# Editing a minibinder against a Bacteroidota alpha-galactosidase

The starting design was a helical minibinder of 68 residues, modelled against an alpha-galactosidase from Bacteroidota, or possibly one domain of it.

Target: MGPYGIGMLELCSFGRIQGGGAEATLEPLSEHLYEYKTHMIQNYGAGVQACYRGPRLYDTPQTKEMVTEVIQWYKKYRNILNSDIIHLRRPDARDWDGLMHVNPNLKEKGFAMFYNPTDTVMVRTIQLPLYYSGLTQTARVREQEGKPVTYRLDRNYTIELKVTIPANGYTWYVIEQ

Starting design: SEEELKKIAEEFIKELKSAKSKEESDYLSNQASLFLLTNIDDDEILNDDLGNPEVPIKLLSKYYGIKV

This is the structural model for those sequences.
């Protein structure tokens, strides 16, 4: 059996996710920066290391800056990003997909990732289950680094969240008490 | 855990040393570099030539106490 983590990283073949071109690669990286970033976010947002099967980690200072930004984002939220996952919707390449990390013992009780695999902006009303977050009455929810909005949990410990997801992109939400 | 991270670092070093092609070596070097960037808080590793497979071996050895 291969080393733990390395085998899992190799199974995350980002070459196959780079937008479906015949050449399953993102080279030159600087010409596919948004796709490369979204690729990295998909892994780090699930609490796993990014995986790229191409010949270089970055090709220009601009690409290096983007890689650094993603790593810094992961490190900022690493405690919640390494916490247990609830799948919100499994990927099927036709509609949004997403997952939420939950940890009632952190300040960040939840961290939801939403992905849009389509070429058009997507707006969805999502029932976000907060039972495993430990919250019972209200939740303070912010999109990215935005201002928190207070939601009231229903009798099923769920809130209704209107989510806008950029074309071929992502967004994320932080849930706190 | 730190023990698990050290074992992963040891395996990266072994795989990099035994890589049979430039393509495999580049891939392993990139993954080892991402491993270092992800798990080491010392930002000075960003100043190194991470694309050179000798550099990740040296950094893994340094940060995880592995003889190379």

Binder helix 2 made most of the contacts. Its Asn30 and Gln31 hydrogen-bonded to the backbone of the target loop spanning Gln49 to Tyr58, and Leu34 packed against that loop. Further along, binder Leu37 and Thr38 met target helices, while binder Asp41 formed salt bridges with target Lys75 and Arg78.

Nothing was measured in a laboratory: every structure and outcome came from computational prediction. Each candidate was compared with the working design, the best one so far.

## Glycine 51 to asparagine

Predicted affinity was higher. Glycine, in a binder loop, had made no steady contact. Asparagine packed against target Arg56 and Tyr58 and hydrogen-bonded to the backbone of Leu57 and Tyr58. Its amide probably suited this exposed backbone, and the edit entered the working design.

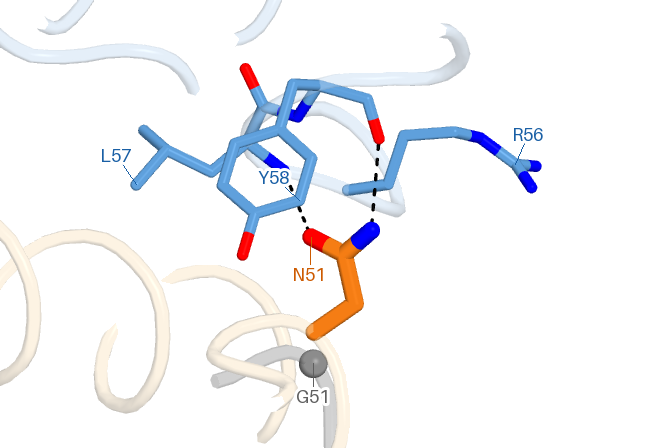
Glycine 51 to asparagine beside target Arg56, Leu57 and Tyr58, with the old side chain gray, the new one orange and target residues blue. These views use one predicted model apiece and draw its polar contacts as dashes; the text goes by what most predictions agree on, which may be fewer bonds.

## Glutamine 31 to leucine and leucine 34 to asparagine

This candidate had far lower predicted affinity and was dropped. Binder Leu31 packed on target Cys12 and Cys51 but lacked glutamine's hydrogen bonds. Binder Asn34 traded packing on target Gln49, Ala50 and Leu57 for hydrogen bonds to Tyr44 and Ala50, and the binder shifted. Losing hydrophobic packing may have been costly, though neither edit was isolated.

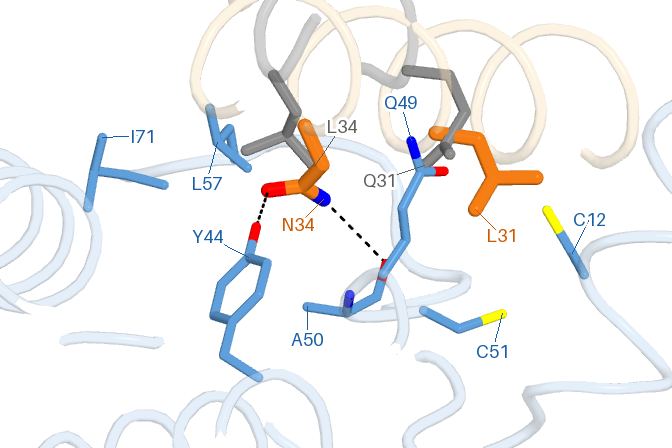
Glutamine 31 to leucine and leucine 34 to asparagine near target Gln49, Ala50, Cys51 and Leu57.

## Phenylalanine 35 to lysine and threonine 38 to aspartate

Predicted affinity fell steeply, so neither edit was kept. Binder Lys35 replaced a backbone hydrogen bond to target Gln49 with side-chain contacts. Asp38 sat against target Ile71 and Tyr74 as threonine had, but the pose moved. A charge beside those hydrophobic side chains was plausibly unfavorable.

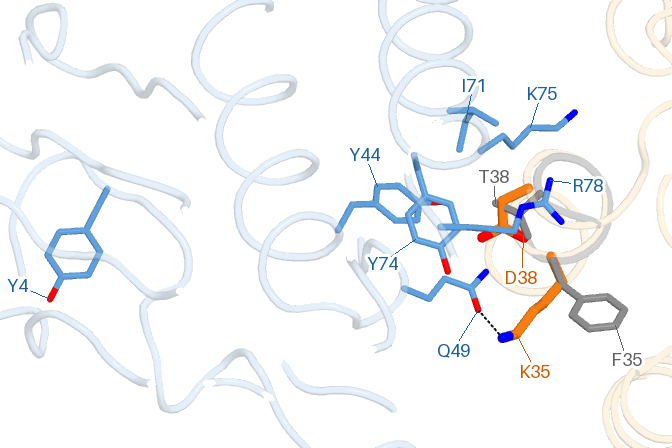
Phenylalanine 35 to lysine and threonine 38 to aspartate near target Gln49, Ile71 and Tyr74.

## Lysine 22 to phenylalanine and tyrosine 27 to lysine

The pair lowered predicted affinity and was discarded. Binder Lys22 had grazed target Pro55, and phenylalanine found no steady partner. Binder Lys27 lost the ring's packing on target Cys51 and lay against Ile17 and Arg53, where like charges may have repelled. The shifted binder also lost hydrogen bonds to target Gln49 and Ala50.

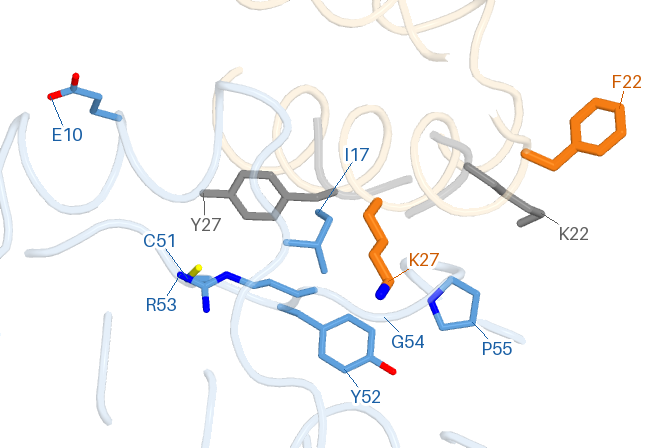
Lysine 22 to phenylalanine and tyrosine 27 to lysine near target Cys51, Arg53 and Pro55.

## Aspartate 26 to asparagine and aspartate 49 to leucine

The result was lower predicted affinity, and the working design stood. Binder position 26 still packed on target Pro55, and position 49 still only brushed target Tyr58, so their own contacts explained little. The pose shifted, however, loosening the hold of binder Leu50 and Asn51 on target Tyr58.

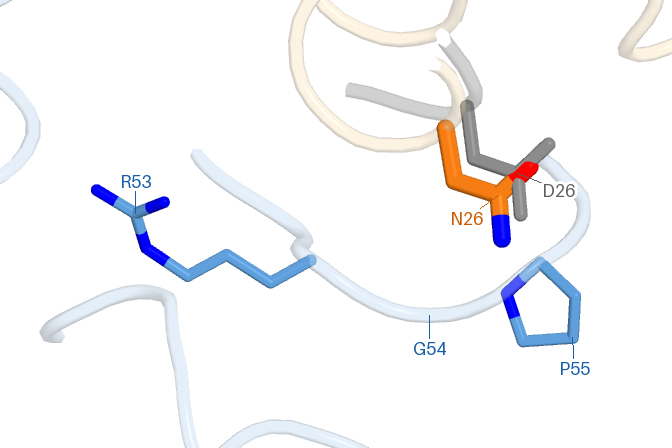
Aspartate 26 to asparagine beside target Arg53, Gly54 and Pro55.

## Leucine 34 to isoleucine and threonine 38 to alanine

Predicted affinity was much lower, and both edits were rejected. Binder Ile34 lost leucine's contact with target Ala50, while the smaller Ala38 no longer reached target Ile71. Both new residues were nonpolar, suggesting that shape and size mattered here.

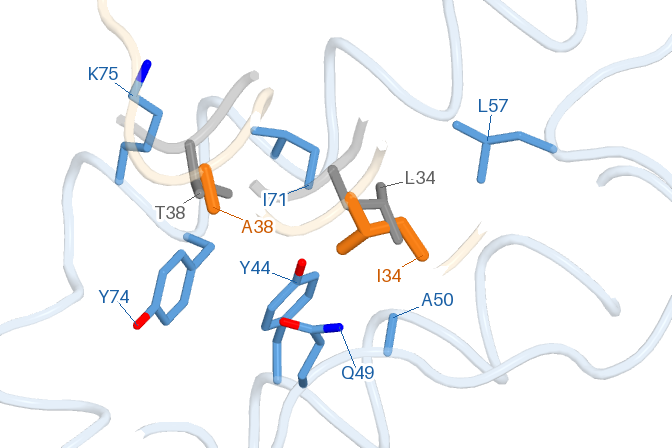
Leucine 34 to isoleucine and threonine 38 to alanine near target Ala50, Leu57, Ile71 and Tyr74.

## Glutamate 23 to lysine and leucine 46 to phenylalanine

Predicted affinity was essentially unchanged, as was the working design. Binder position 23 made no steady contact with either charge. In helix 3, Phe46 kept leucine's contacts with target Lys64 and Thr68 and added Ile71, without evident benefit.

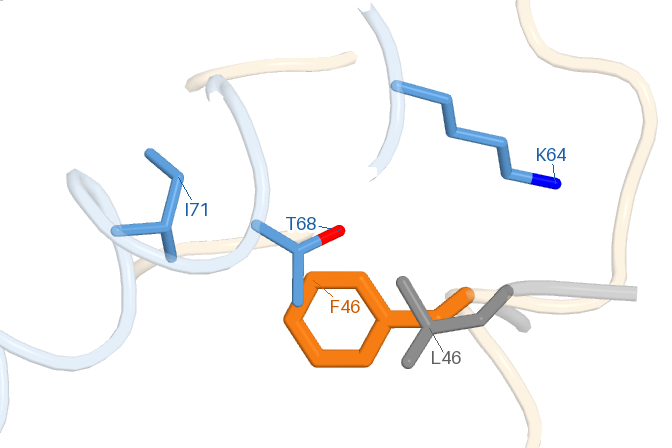
Leucine 46 to phenylalanine beside target Lys64, Thr68 and Ile71.

## Glutamate 11 to aspartate and phenylalanine 35 to alanine

This candidate matched the working design in predicted affinity and was not adopted. Binder position 11 stayed clear of the target. Ala35 lost its backbone hydrogen bond to target Gln49, but binder Leu34 and Thr38 bonded there as the pose adjusted. The ring seemed dispensable.

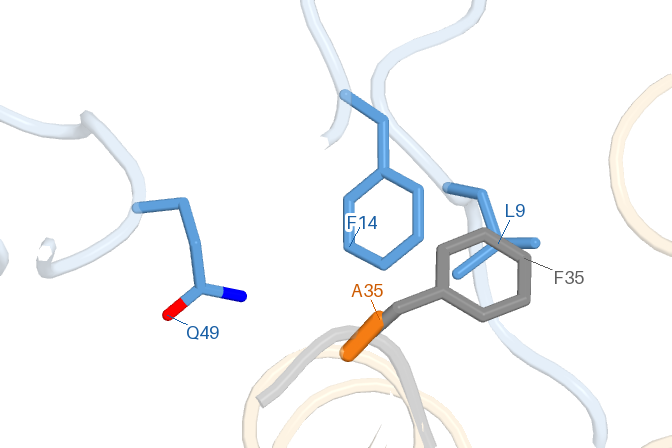
Phenylalanine 35 to alanine near target Leu9, Phe14 and Gln49, with the old binder laid onto the new pose.

## Glutamine 31 to histidine

Predicted affinity held about level, and glutamine stayed. Histidine kept the packing on target Cys51 but lost hydrogen bonds to Gln49 and Ala50. New contacts, including binder Thr38 bonding to target Gln49, may have compensated. This tolerance hinted that Asn34 had driven the earlier loss with Leu31.

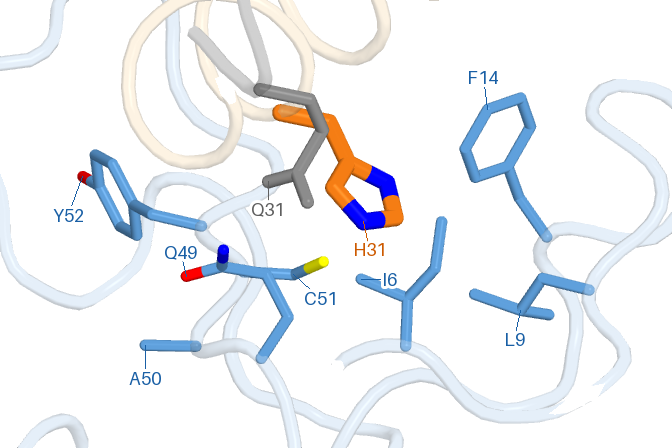
Glutamine 31 to histidine beside target Gln49, Ala50 and Cys51.

## Isoleucine 8 to tyrosine and asparagine 30 to serine

Lower predicted affinity ruled this pair out. In binder helix 1, Tyr8 left target Tyr4 for Ile6, Met8 and Leu11 as the pose changed. Binder Asn30 had hydrogen-bonded to the backbone of target Tyr52, Gly54 and Leu57. Serine, probably too short, only skimmed that loop.

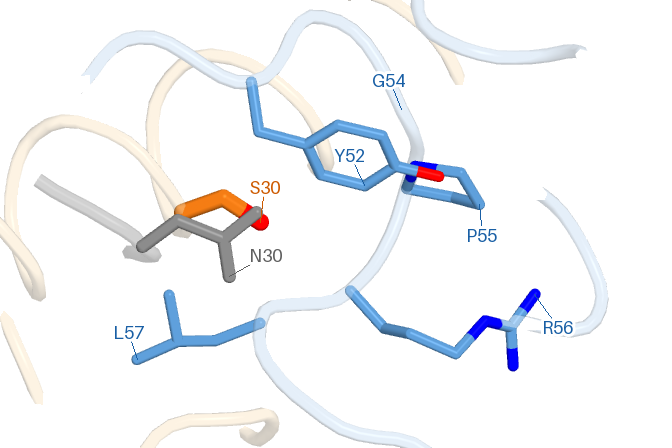
Asparagine 30 to serine beside target Tyr52, Gly54 and Leu57.

## Serine 1 to aspartate and asparagine 39 to glutamine

Predicted affinity rose, and both edits were carried forward. Their own contacts did not explain why: the binder's first residue remained free, and position 39 still only grazed target Arg78. Elsewhere, binder Asp41 gained a salt bridge to that arginine, and contacts around target Gln49 rearranged.

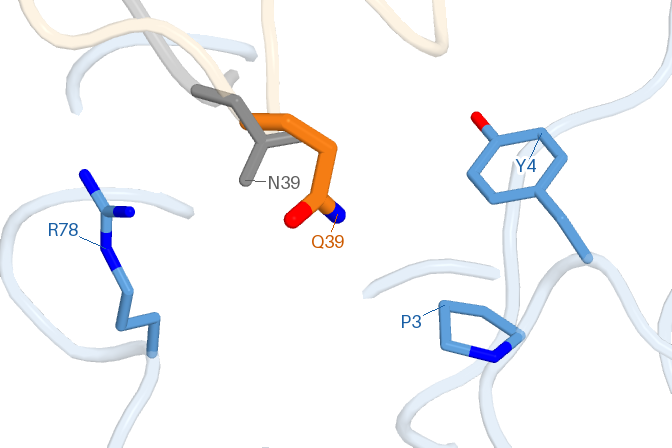
Asparagine 39 to glutamine near target Pro3, Tyr4 and Arg78.

## Leucine 37 to methionine and serine 61 to alanine

Here predicted affinity was lower, and the pair was set aside. Binder Met37 packed on target Ile71 as leucine had, but lost the backbone hydrogen bond to Lys75. Position 61, in binder helix 4, made no steady target contact either way, so any effect from it was probably indirect.

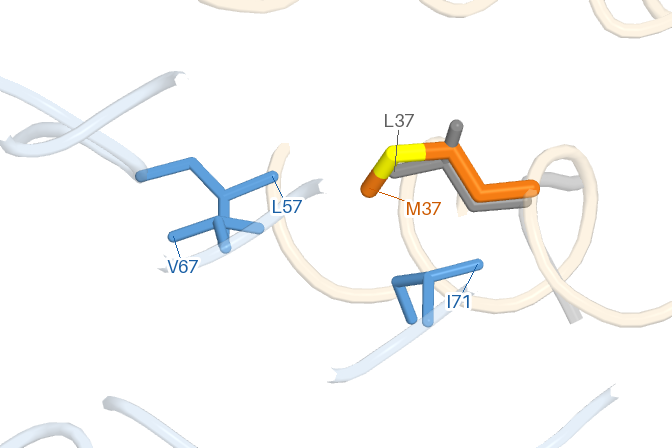
Leucine 37 to methionine near target Leu57, Val67 and Ile71.

## Tyrosine 27 to phenylalanine and leucine 46 to phenylalanine

No clear change in predicted affinity followed, and neither edit was retained. Binder Phe27 packed on target Cys51 and Arg53 just like tyrosine, suggesting the hydroxyl was unnecessary. Binder Phe46 added contacts with target Ile71 and Gln72, again without apparent gain.

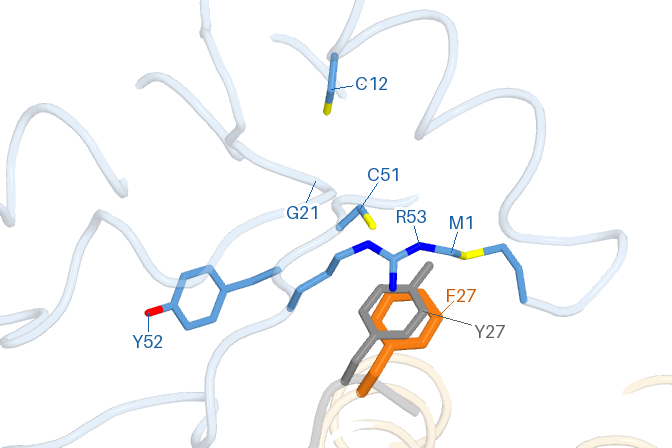
Tyrosine 27 to phenylalanine beside target Cys51, Tyr52 and Arg53.

## Leucine 37 to methionine and proline 56 to isoleucine

With higher predicted affinity, this candidate became the working design. Binder Met37 now spread across target Val67, Thr68 and Ile71 and kept the backbone bond to Lys75. Position 56 had no steady target contact, but removing proline may have altered binder helix 4. Since Met37 had lost ground alongside Ala61, its value seemed to depend on context.

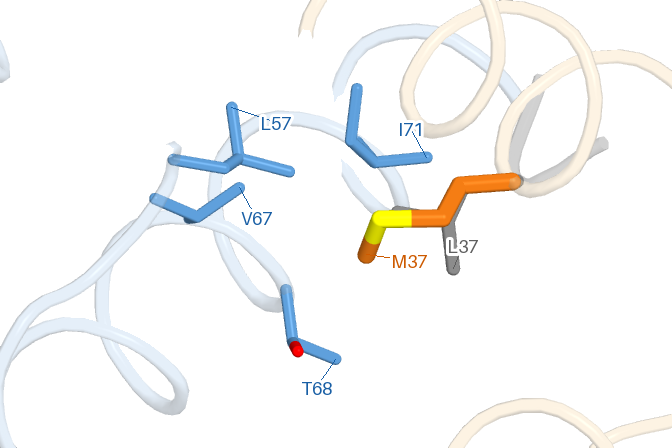
Leucine 37 to methionine against target Val67, Thr68 and Ile71.

## Leucine 34 to methionine and asparagine 51 to leucine

Predicted affinity came out lower, and the working design was retained. Binder Met34 reached target Met40 and Tyr44 but left Ile71, while binder Met37 lost target Val67 and Thr68. Binder Leu51 still packed on the target loop but lacked asparagine's hydrogen bonds to its backbone. Either edit could have contributed.

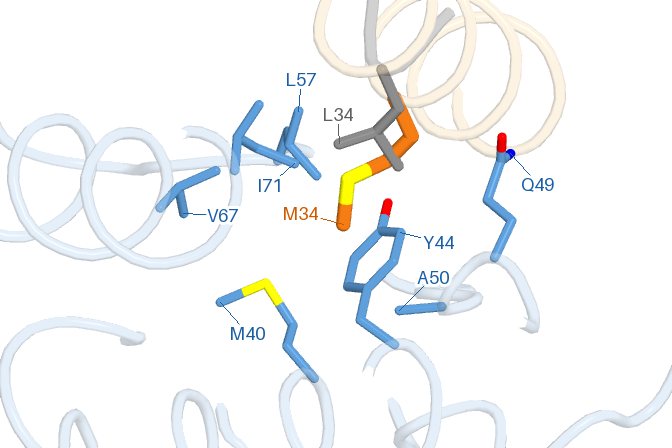
Leucine 34 to methionine near target Met40, Tyr44, Leu57 and Ile71.

## The final design and what the target wants

The best design carried Asp1, Met37, Gln39, Asn51 and Ile56. Its predicted affinity was far higher than the starting design's, and its interface was modelled with confidence.

Final design: DEEELKKIAEEFIKELKSAKSKEESDYLSNQASLFLMTQIDDDEILNDDLNNPEVIIKLLSKYYGIKV

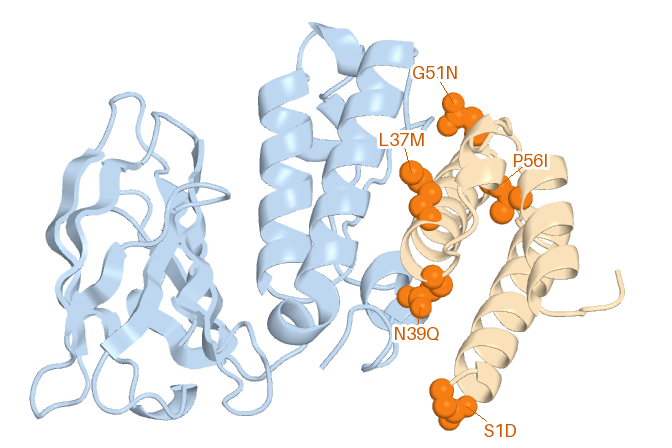
The final complex, with the target pale blue, the binder pale orange and side chains that differ from the start as orange spheres.

The predictions favored binder amides that could reach the exposed backbone of the target loop: Asn30 and Asn51, the latter being the only gain isolated by a single edit. They also favored close packing from binder helix 2, with an aromatic ring at 27 against target Cys51 and Arg53, Leu34 against Ala50 and Leu57, and Thr38 against Ile71 and Tyr74. Binder Met37 suited the helix bearing target Val67 and Ile71 in one context, and binder Asp41 paired with target Lys75.

The binder tolerated histidine at 31, alanine at 35 and phenylalanine at 46. The changes to avoid, all inferred from paired edits, were replacing Leu34, putting a charge at 27 or 38, shortening the side chain at 30 or 38, and removing the amide at 51.